Substitutions in a minibinder modelled against a VapC ribonuclease

One leucine gives this site its character: it lies in a loop and offers a binder both a hydrophobic side chain and a backbone available for hydrogen bonding. It belongs to the target, a VapC toxin family PIN domain ribonuclease from Synechococcus sp. HK01-R. All structures and outcomes described here come from structure prediction rather than measurement, and real binding may differ.

Target sequence: MCPAPDGLLGVTPLAIGDLILVEVMQGFRHDRDGATARHLFRSLPLLPMLDGSNAWKAADNYRQLRRRGITVRKTIDGIIATACIEANLPLLFSDRDFQPYVEHLGLVAA

Starting 64-residue binder: EPVIIVPSIDPDDPDDPEAYIVEALQLLYEAIKEQVEESGSPEDEEILEMIEPLLKSIRFRRFR

Predicted complex (target, then binder):
């Protein structure tokens, strides 16, 4: 009999990447709003997006797009996209800079 | 199925750094609202209840 995992209560199908959390949280001008947002985001699963494996793959993906004539404007976009590709997770985005990853590298748009 | 959120606005916009937050929160709100409509999850409803006042606070302040 396998034990049930602890902490499944309250898990949502949505998650936030650690790099995305940095970009969101750094934008708050008022500590009260930031504290509220921190409470909110702690209720979501946090996915690490940069690790040793993803770093190598992000560089490879950048070079693949460059060979196709596509220059990635922001390194962080490549890391985010790569993490989602390698984890087989869809990415919810509206920034068109992610489209080349959908078209060429297997990113799934949510 | 987990989904990762990336707002549409350049995070380096010096005129309105909170616009990035509004876009991220709005994307999250809409995605969770859809899941609540499909599944009725009380955990998802609780998350919506946290997002809504935060968005109102930020938007209200931006109108000064």
């Amino acid at each position: 009999m396998c034990p049930a995992p602890d902490g499944l209560l309250g898990v949502t199908p949505l998650a936030i990447g650690d790099l995305i959390l940095v970009e969101v949280m750094q934008g708050f001008r008022h500590d009260r709003d930031g504290a509220t947002a921190r409470h909110l985001f702690r209720s979501l699963p946090l996915l690490p997006m940069l690790d040793g494996s993803n770093a190598w793959k992000a560089a490879d993906n950048y070079r693949q797009l460059r060979r196709r004539g596509i220059t990635v404007r922001k390194t962080i976009d490549g890391i985010i996209a790569t993490a989602c590709i390698e984890a087989n997770l869809p990415l919810l985005f509206s920034d068109r800079d992610f489209q080349p990853y959908v078209e060429h590298l297997g990113l799934v748009a949510a | 199925e987990p989904v990762i959120i990336v707002p549409s606005i350049d995070p380096d916009d010096p005129d309105d750094p909170e616009a990035y937050i509004v876009e991220a929160l709005q994307l999250l709100y809409e995605a969770i609202k859809e899941q609540v409509e499909e599944s009725g999850s009380p955990e998802d409803e609780e998350i919506l209840e946290m997002i809504e006042p935060l968005l109102k606070s930020i938007r209200f302040r931006r109108f000064r």

That leucine is target L92. The binder's N-terminal segment runs alongside it, with I4 and V6 hydrogen bonding to its backbone, while two binder helices cover the surface around target L14, F28 and L40. Each step alters the incumbent, the best design so far, and is compared with it. Substitutions always refer to the binder.

The first step, S8M+E18I, scores far below the starting design. In the incumbent, loop residue S8 hydrogen bonds through its backbone to target S94, and E18, in the first helix, bonds to the backbone of target R29. The variant yields no reliable pose. Hydrophobic side chains may suit these polar surroundings poorly, but the two effects cannot be separated.

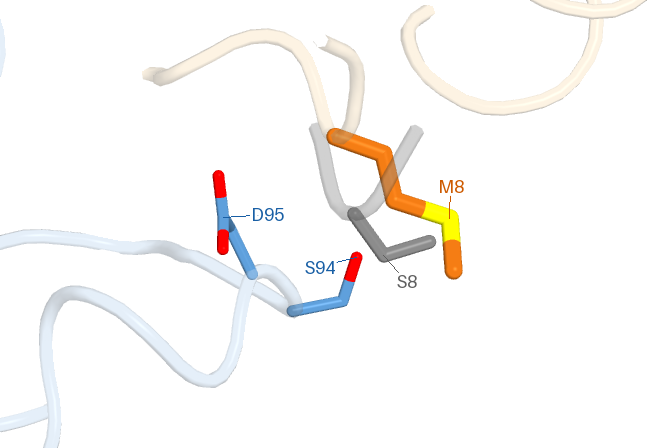
S8M beside target S94 and D95, with the old side chain in gray, the new one in orange and target residues in blue. Here and below, any dashes link polar atoms that lie close in one sampled model; a bond that most other predictions lack is treated as absent in the text.

Y20N ranks about level with the incumbent. The tyrosine, in the first helix, hydrogen bonds to target E23 and lies against V24, whereas the shorter asparagine makes no lasting contact. Binder Q35 meanwhile reaches target T12. The ring seems dispensable here, though the incumbent keeps it.

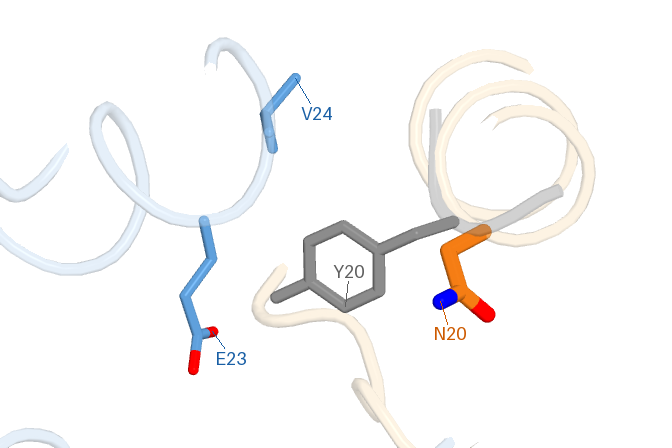
Y20N with target E23 and V24.

With D16R+L27P+I58M, the modelled interface deteriorates sharply. Loop residue D16 has no stable target contact, L27 only grazes target L92 and S94, and I58 brushes target F28 and D33. The variant cannot be placed with confidence. Proline in the first helix is a plausible cause, since it lacks the amide hydrogen a helix needs, but it is not tested alone.

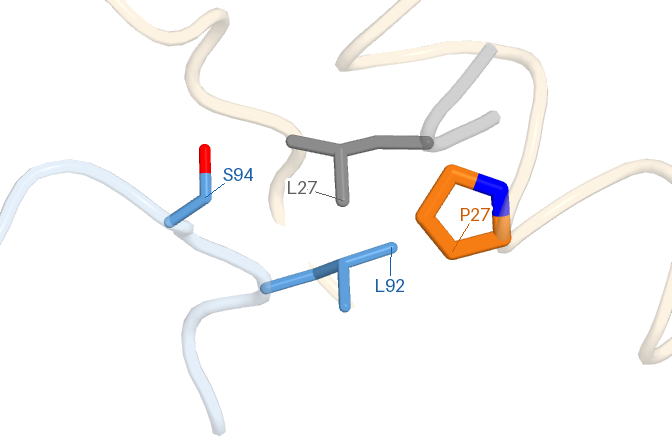
L27P near target L92 and S94.

I5V+I47L scores above the incumbent. Both original isoleucines make only marginal contact. Now V5, in the N-terminal segment, packs against target L14 and L92, and L47, in the second helix, against target L40 and L44. Binder I58 also settles on target F28. The chemistry stays hydrophobic, which suggests a better fit of shape at one or both positions. The pair is carried forward.

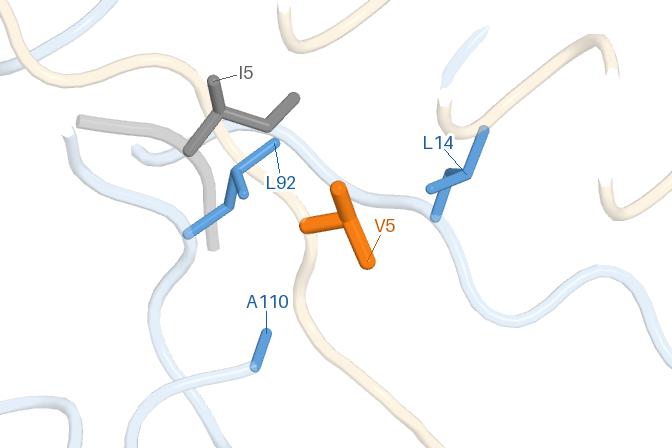
I5V with target L14, L92 and A110, the old binder superimposed on the new pose.

L25M is computed to be roughly neutral. This first-helix position trades packing on target F28 for packing on F41, while binder I58 gains contact with target D33 and binder P17 leaves target G27. Exchanging one aromatic partner for another apparently gains little, and L25 stays.

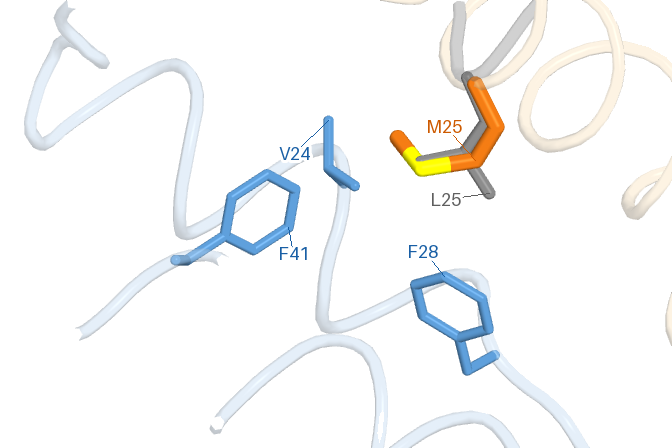
L25M with target V24, F28 and F41.

I51K ranks far lower than the incumbent. From the second helix, I51 rests on target L40, and with lysine the model finds no convincing arrangement. The likely reason is that a charged group replaces a hydrophobic one where nothing compensates for its loss of water.

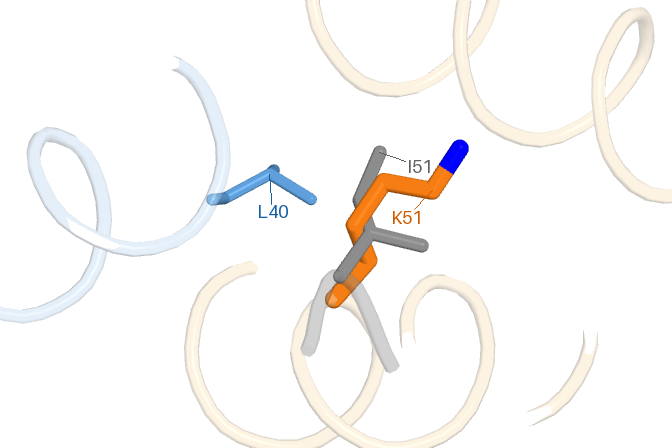
I51K beside target L40.

After P7D, the modelled interface is about as good as before. The loop proline skims target I20 and L92, and the aspartate just as lightly skims target E23 and D95. Binder V6 gains target I80, and binder L27 loses target S94. Neither side chain appears to contribute much, and proline is retained.

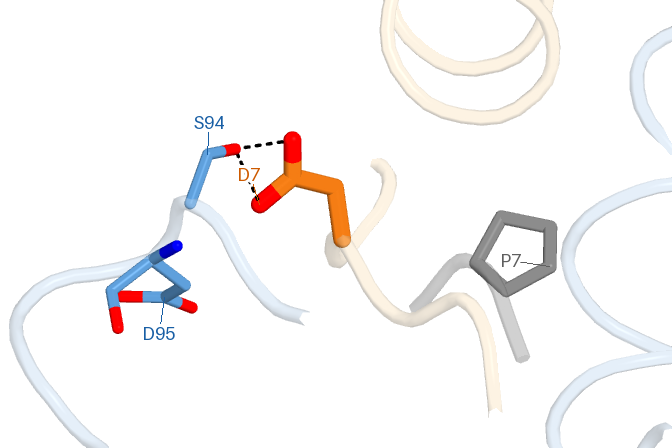
P7D near target S94 and D95, the old binder superimposed on the new pose.

D10E+L27I+I58V scores on a par with the incumbent. Loop residue D10 forms a salt bridge with target K74 while sitting near the like-charged D95; E10 loses the bridge and approaches target D97. I27 keeps target L92 and S94 but not F93, and V58 retreats from target F28. New contacts from binder V3 and I4, including a backbone hydrogen bond to target P13, may offset these losses. None of the three is kept.

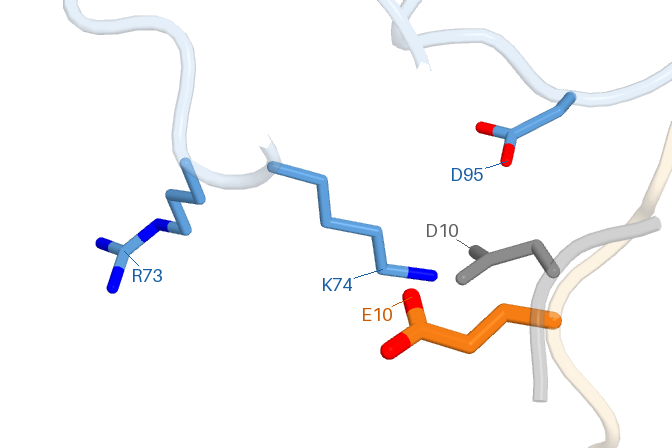
D10E with target R73, K74 and D95.

E38D+I51V+I58R is computed to be strongly unfavorable. E38, in the first helix, is only just within reach of target L9, whereas I51 and I58 cover target L40 and F28. No dependable pose emerges. Shortening one hydrophobic side chain and putting a charge on another could weaken the second helix's hold, although no single substitution can be blamed.

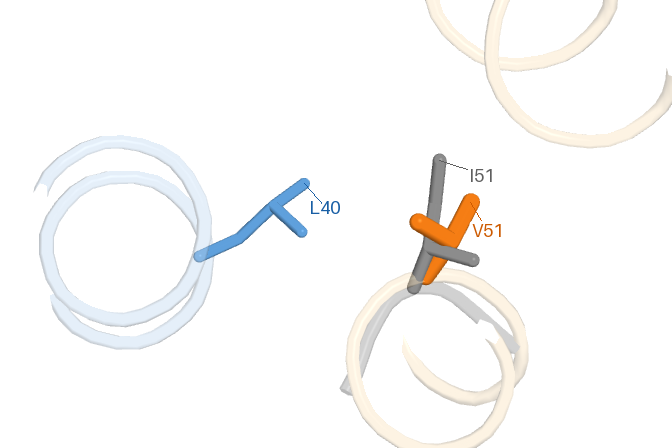
I51V beside target L40.

V6H+P17D ranks lower than the incumbent. V6 packs on target I20; histidine keeps that contact, adds target I80, L91 and F98, and bonds to target E23 and the L92 backbone. In the loop before the first helix, D17 forms a salt bridge with target R29, against which proline had packed. However, binder E18 loses its bond to the R29 backbone, and binder I21 and L27 lose target V24 and S94. Those losses, or the burial of a polar ring among hydrophobic residues, may outweigh the gains.

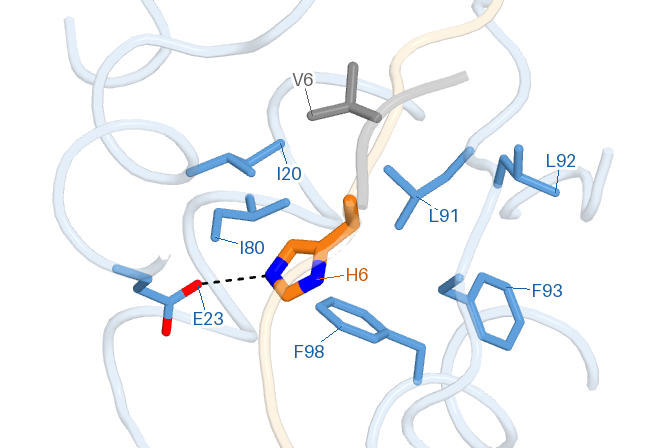
V6H among target I20, E23, I80, L91, L92, F93 and F98.

The modelled interface deteriorates with E18G. Glutamate packs on target R29 and bonds to its backbone, and glycine does neither. Binder I21 also leaves target V24, L54 leaves target F28, and R61 loses its bond to target H30. E18 therefore seems to steady this edge of the interface despite the like charge of target D33 nearby. Glycine may also loosen the first helix.

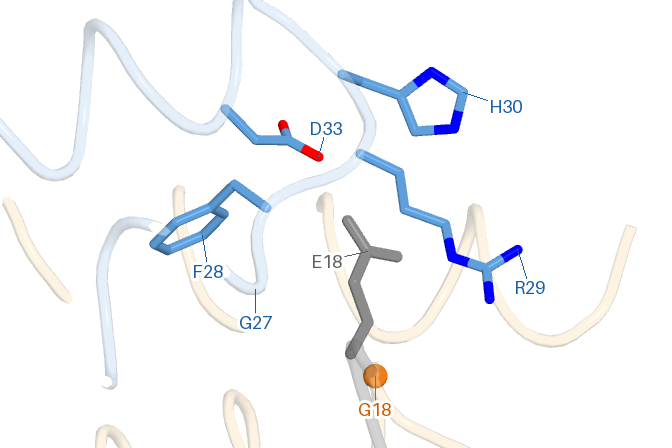
E18G with target G27, F28, R29, H30 and D33.

I21Y+L25F+L54Q scores far below the incumbent. All three original residues meet target F28, with I21 also covering target V24 and G27, and L54 covering target D33, T36 and A37. The variant has no trustworthy pose. The aromatic rings may crowd this patch, and glutamine may be too polar for it, but their shares are unknown.

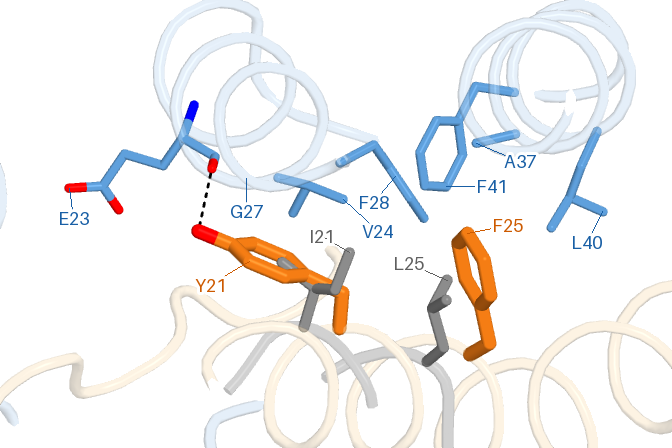
I21Y and L25F with target V24, G27, F28 and F41 among the surrounding residues.

E43K is computed to be favorable. The glutamate, early in the second helix, scarcely reaches target T12. Lysine lies along target G10, V11, T12 and S43 and hydrogen bonds to the S43 backbone, while binder L47 gains T12. Its long aliphatic stem and terminal amine plausibly suit a surface that offers both packing and a backbone carbonyl. This variant becomes the incumbent.

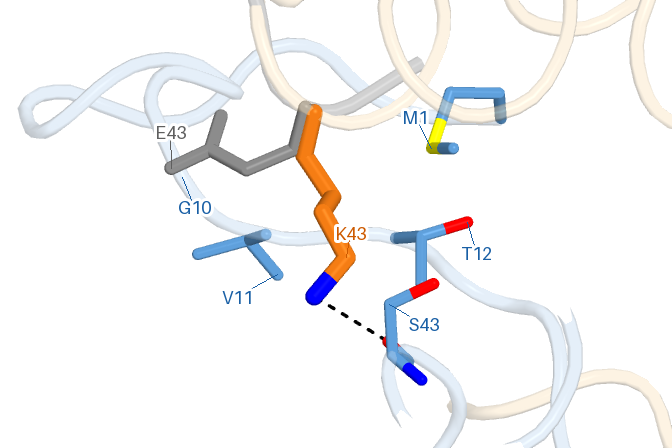
E43K with target M1, G10, V11, T12 and S43.

With D10R+P42R+L47I, the design ranks lower. D10 has salt bridges with target R73 and K74, whereas arginine brings a like charge near R73. P42 grazes target L9, and R42 finds no steady partner. I47 keeps target L40 but loses T12 and L44, and binder K43 slips from target G10 and V11. Charge repulsion and poorer packing are both credible causes. The incumbent stands.

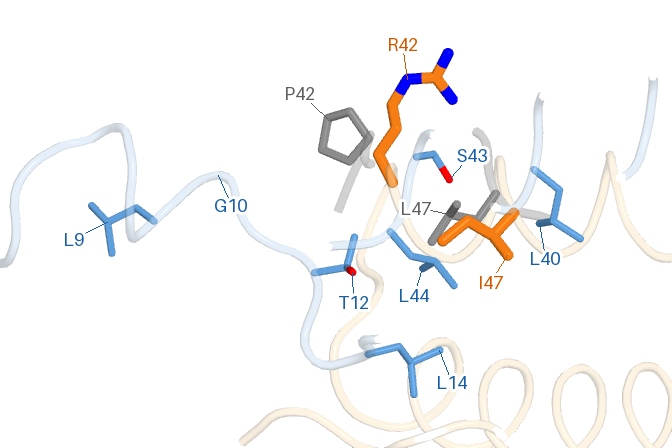
L47I and P42R with target L9, T12, L40 and L44 among the surrounding residues.

The modelled interface improves with L27M+L28M+A31Y, all in the first helix. M27 keeps the leucine's contacts with target L92 and F93, and M28 adds target L14 to F41. Where alanine hardly reaches the target, Y31 packs against P13, L14 and L92. Binder P2 and V3 also gain contacts, although L25, Q35 and K43 lose some. Fuller coverage around target L14 is a reasonable explanation, but the credit belongs to the set, which is carried forward.

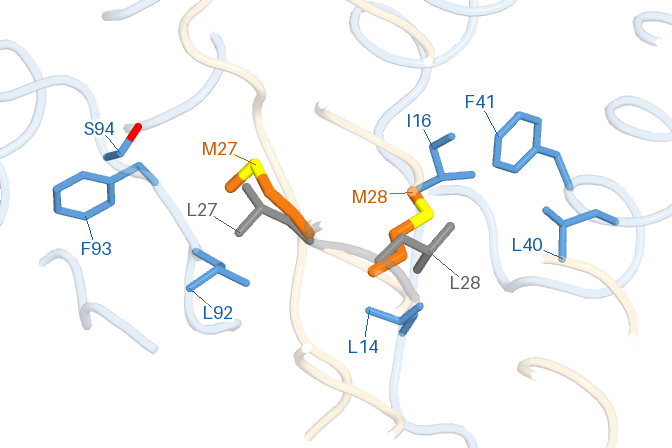
L27M and L28M with target L14, F41, L92 and F93 among the surrounding residues.

Q35S scores much the same as the incumbent. This first-helix glutamine now only brushes target P13, so the serine's lack of contact appears to cost little, even with binder M27 leaving target F93. Q35 remains.

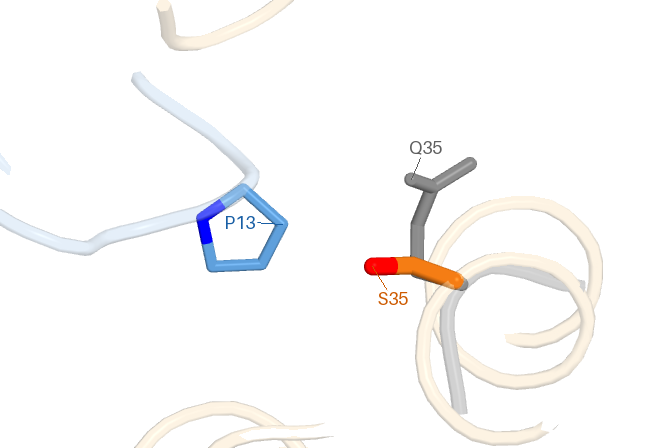
Q35S near target P13.

V3L ranks far lower than the incumbent. Like valine, leucine makes backbone hydrogen bonds with target P13 and A15 and packs on P90 and A110. Binder V5, P7 and S8 gain contacts, and binder P11 loses target E23. These changes do not explain so large a fall, and valine stays.

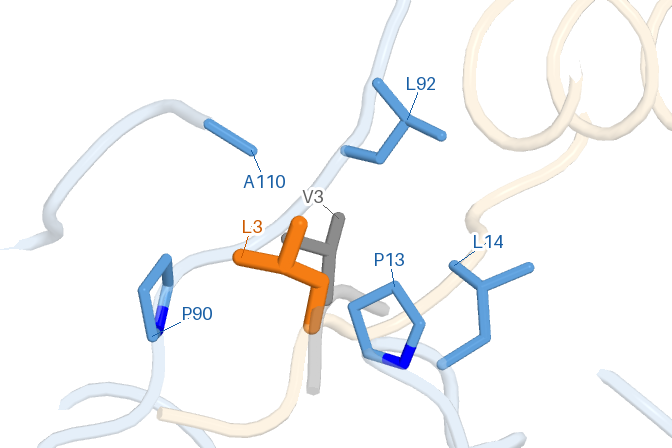
V3L with target P13, L14, P90, L92 and A110.

The best design overall carries I5V+L27M+L28M+A31Y+E43K+I47L. It ranks far higher than the start, and its interface is predicted with confidence.

Final binder: EPVIVVPSIDPDDPDDPEAYIVEALQMMYEYIKEQVEESGSPKDEELLEMIEPLLKSIRFRRFR

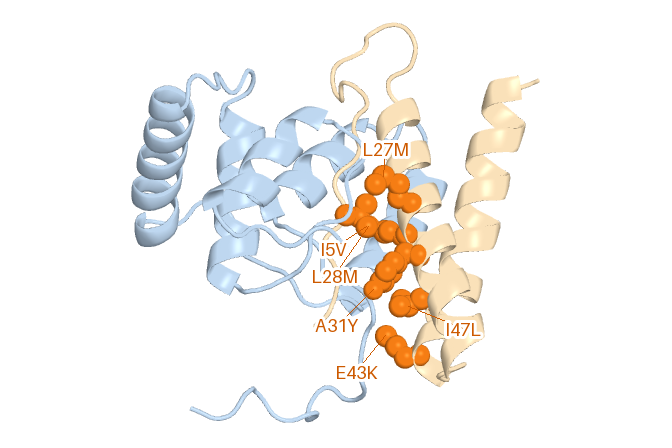
The final complex, with the target in pale blue, the binder in pale orange and the side chains that differ from the start as orange spheres.

The predictions favor a binder that lays an extended segment between target P13 to A15 and P90 to L92, pairing with both backbones. Aliphatic side chains suit binder positions 3 to 6, with valine clearly preferred to leucine at 3. From the helices, they favor hydrophobic coverage of target L14 and L92, supplied by M27, M28 and Y31 together, and aliphatic residues at binder 21, 47, 51, 54 and 58 against target F28, L40 and L44. At the margins, binder E18 suits the backbone of target R29, and binder K43 suits the surface around target T12. Binder positions 7, 20, 25 and 35 tolerate the replacements tried.

The predictions argue against lysine at binder 51 and glycine at 18. With less certainty, because these come in combination, they discourage proline within the first helix, polar, charged or bulkier residues facing target F28, histidine at binder 6, and a positive charge near target R73 and K74.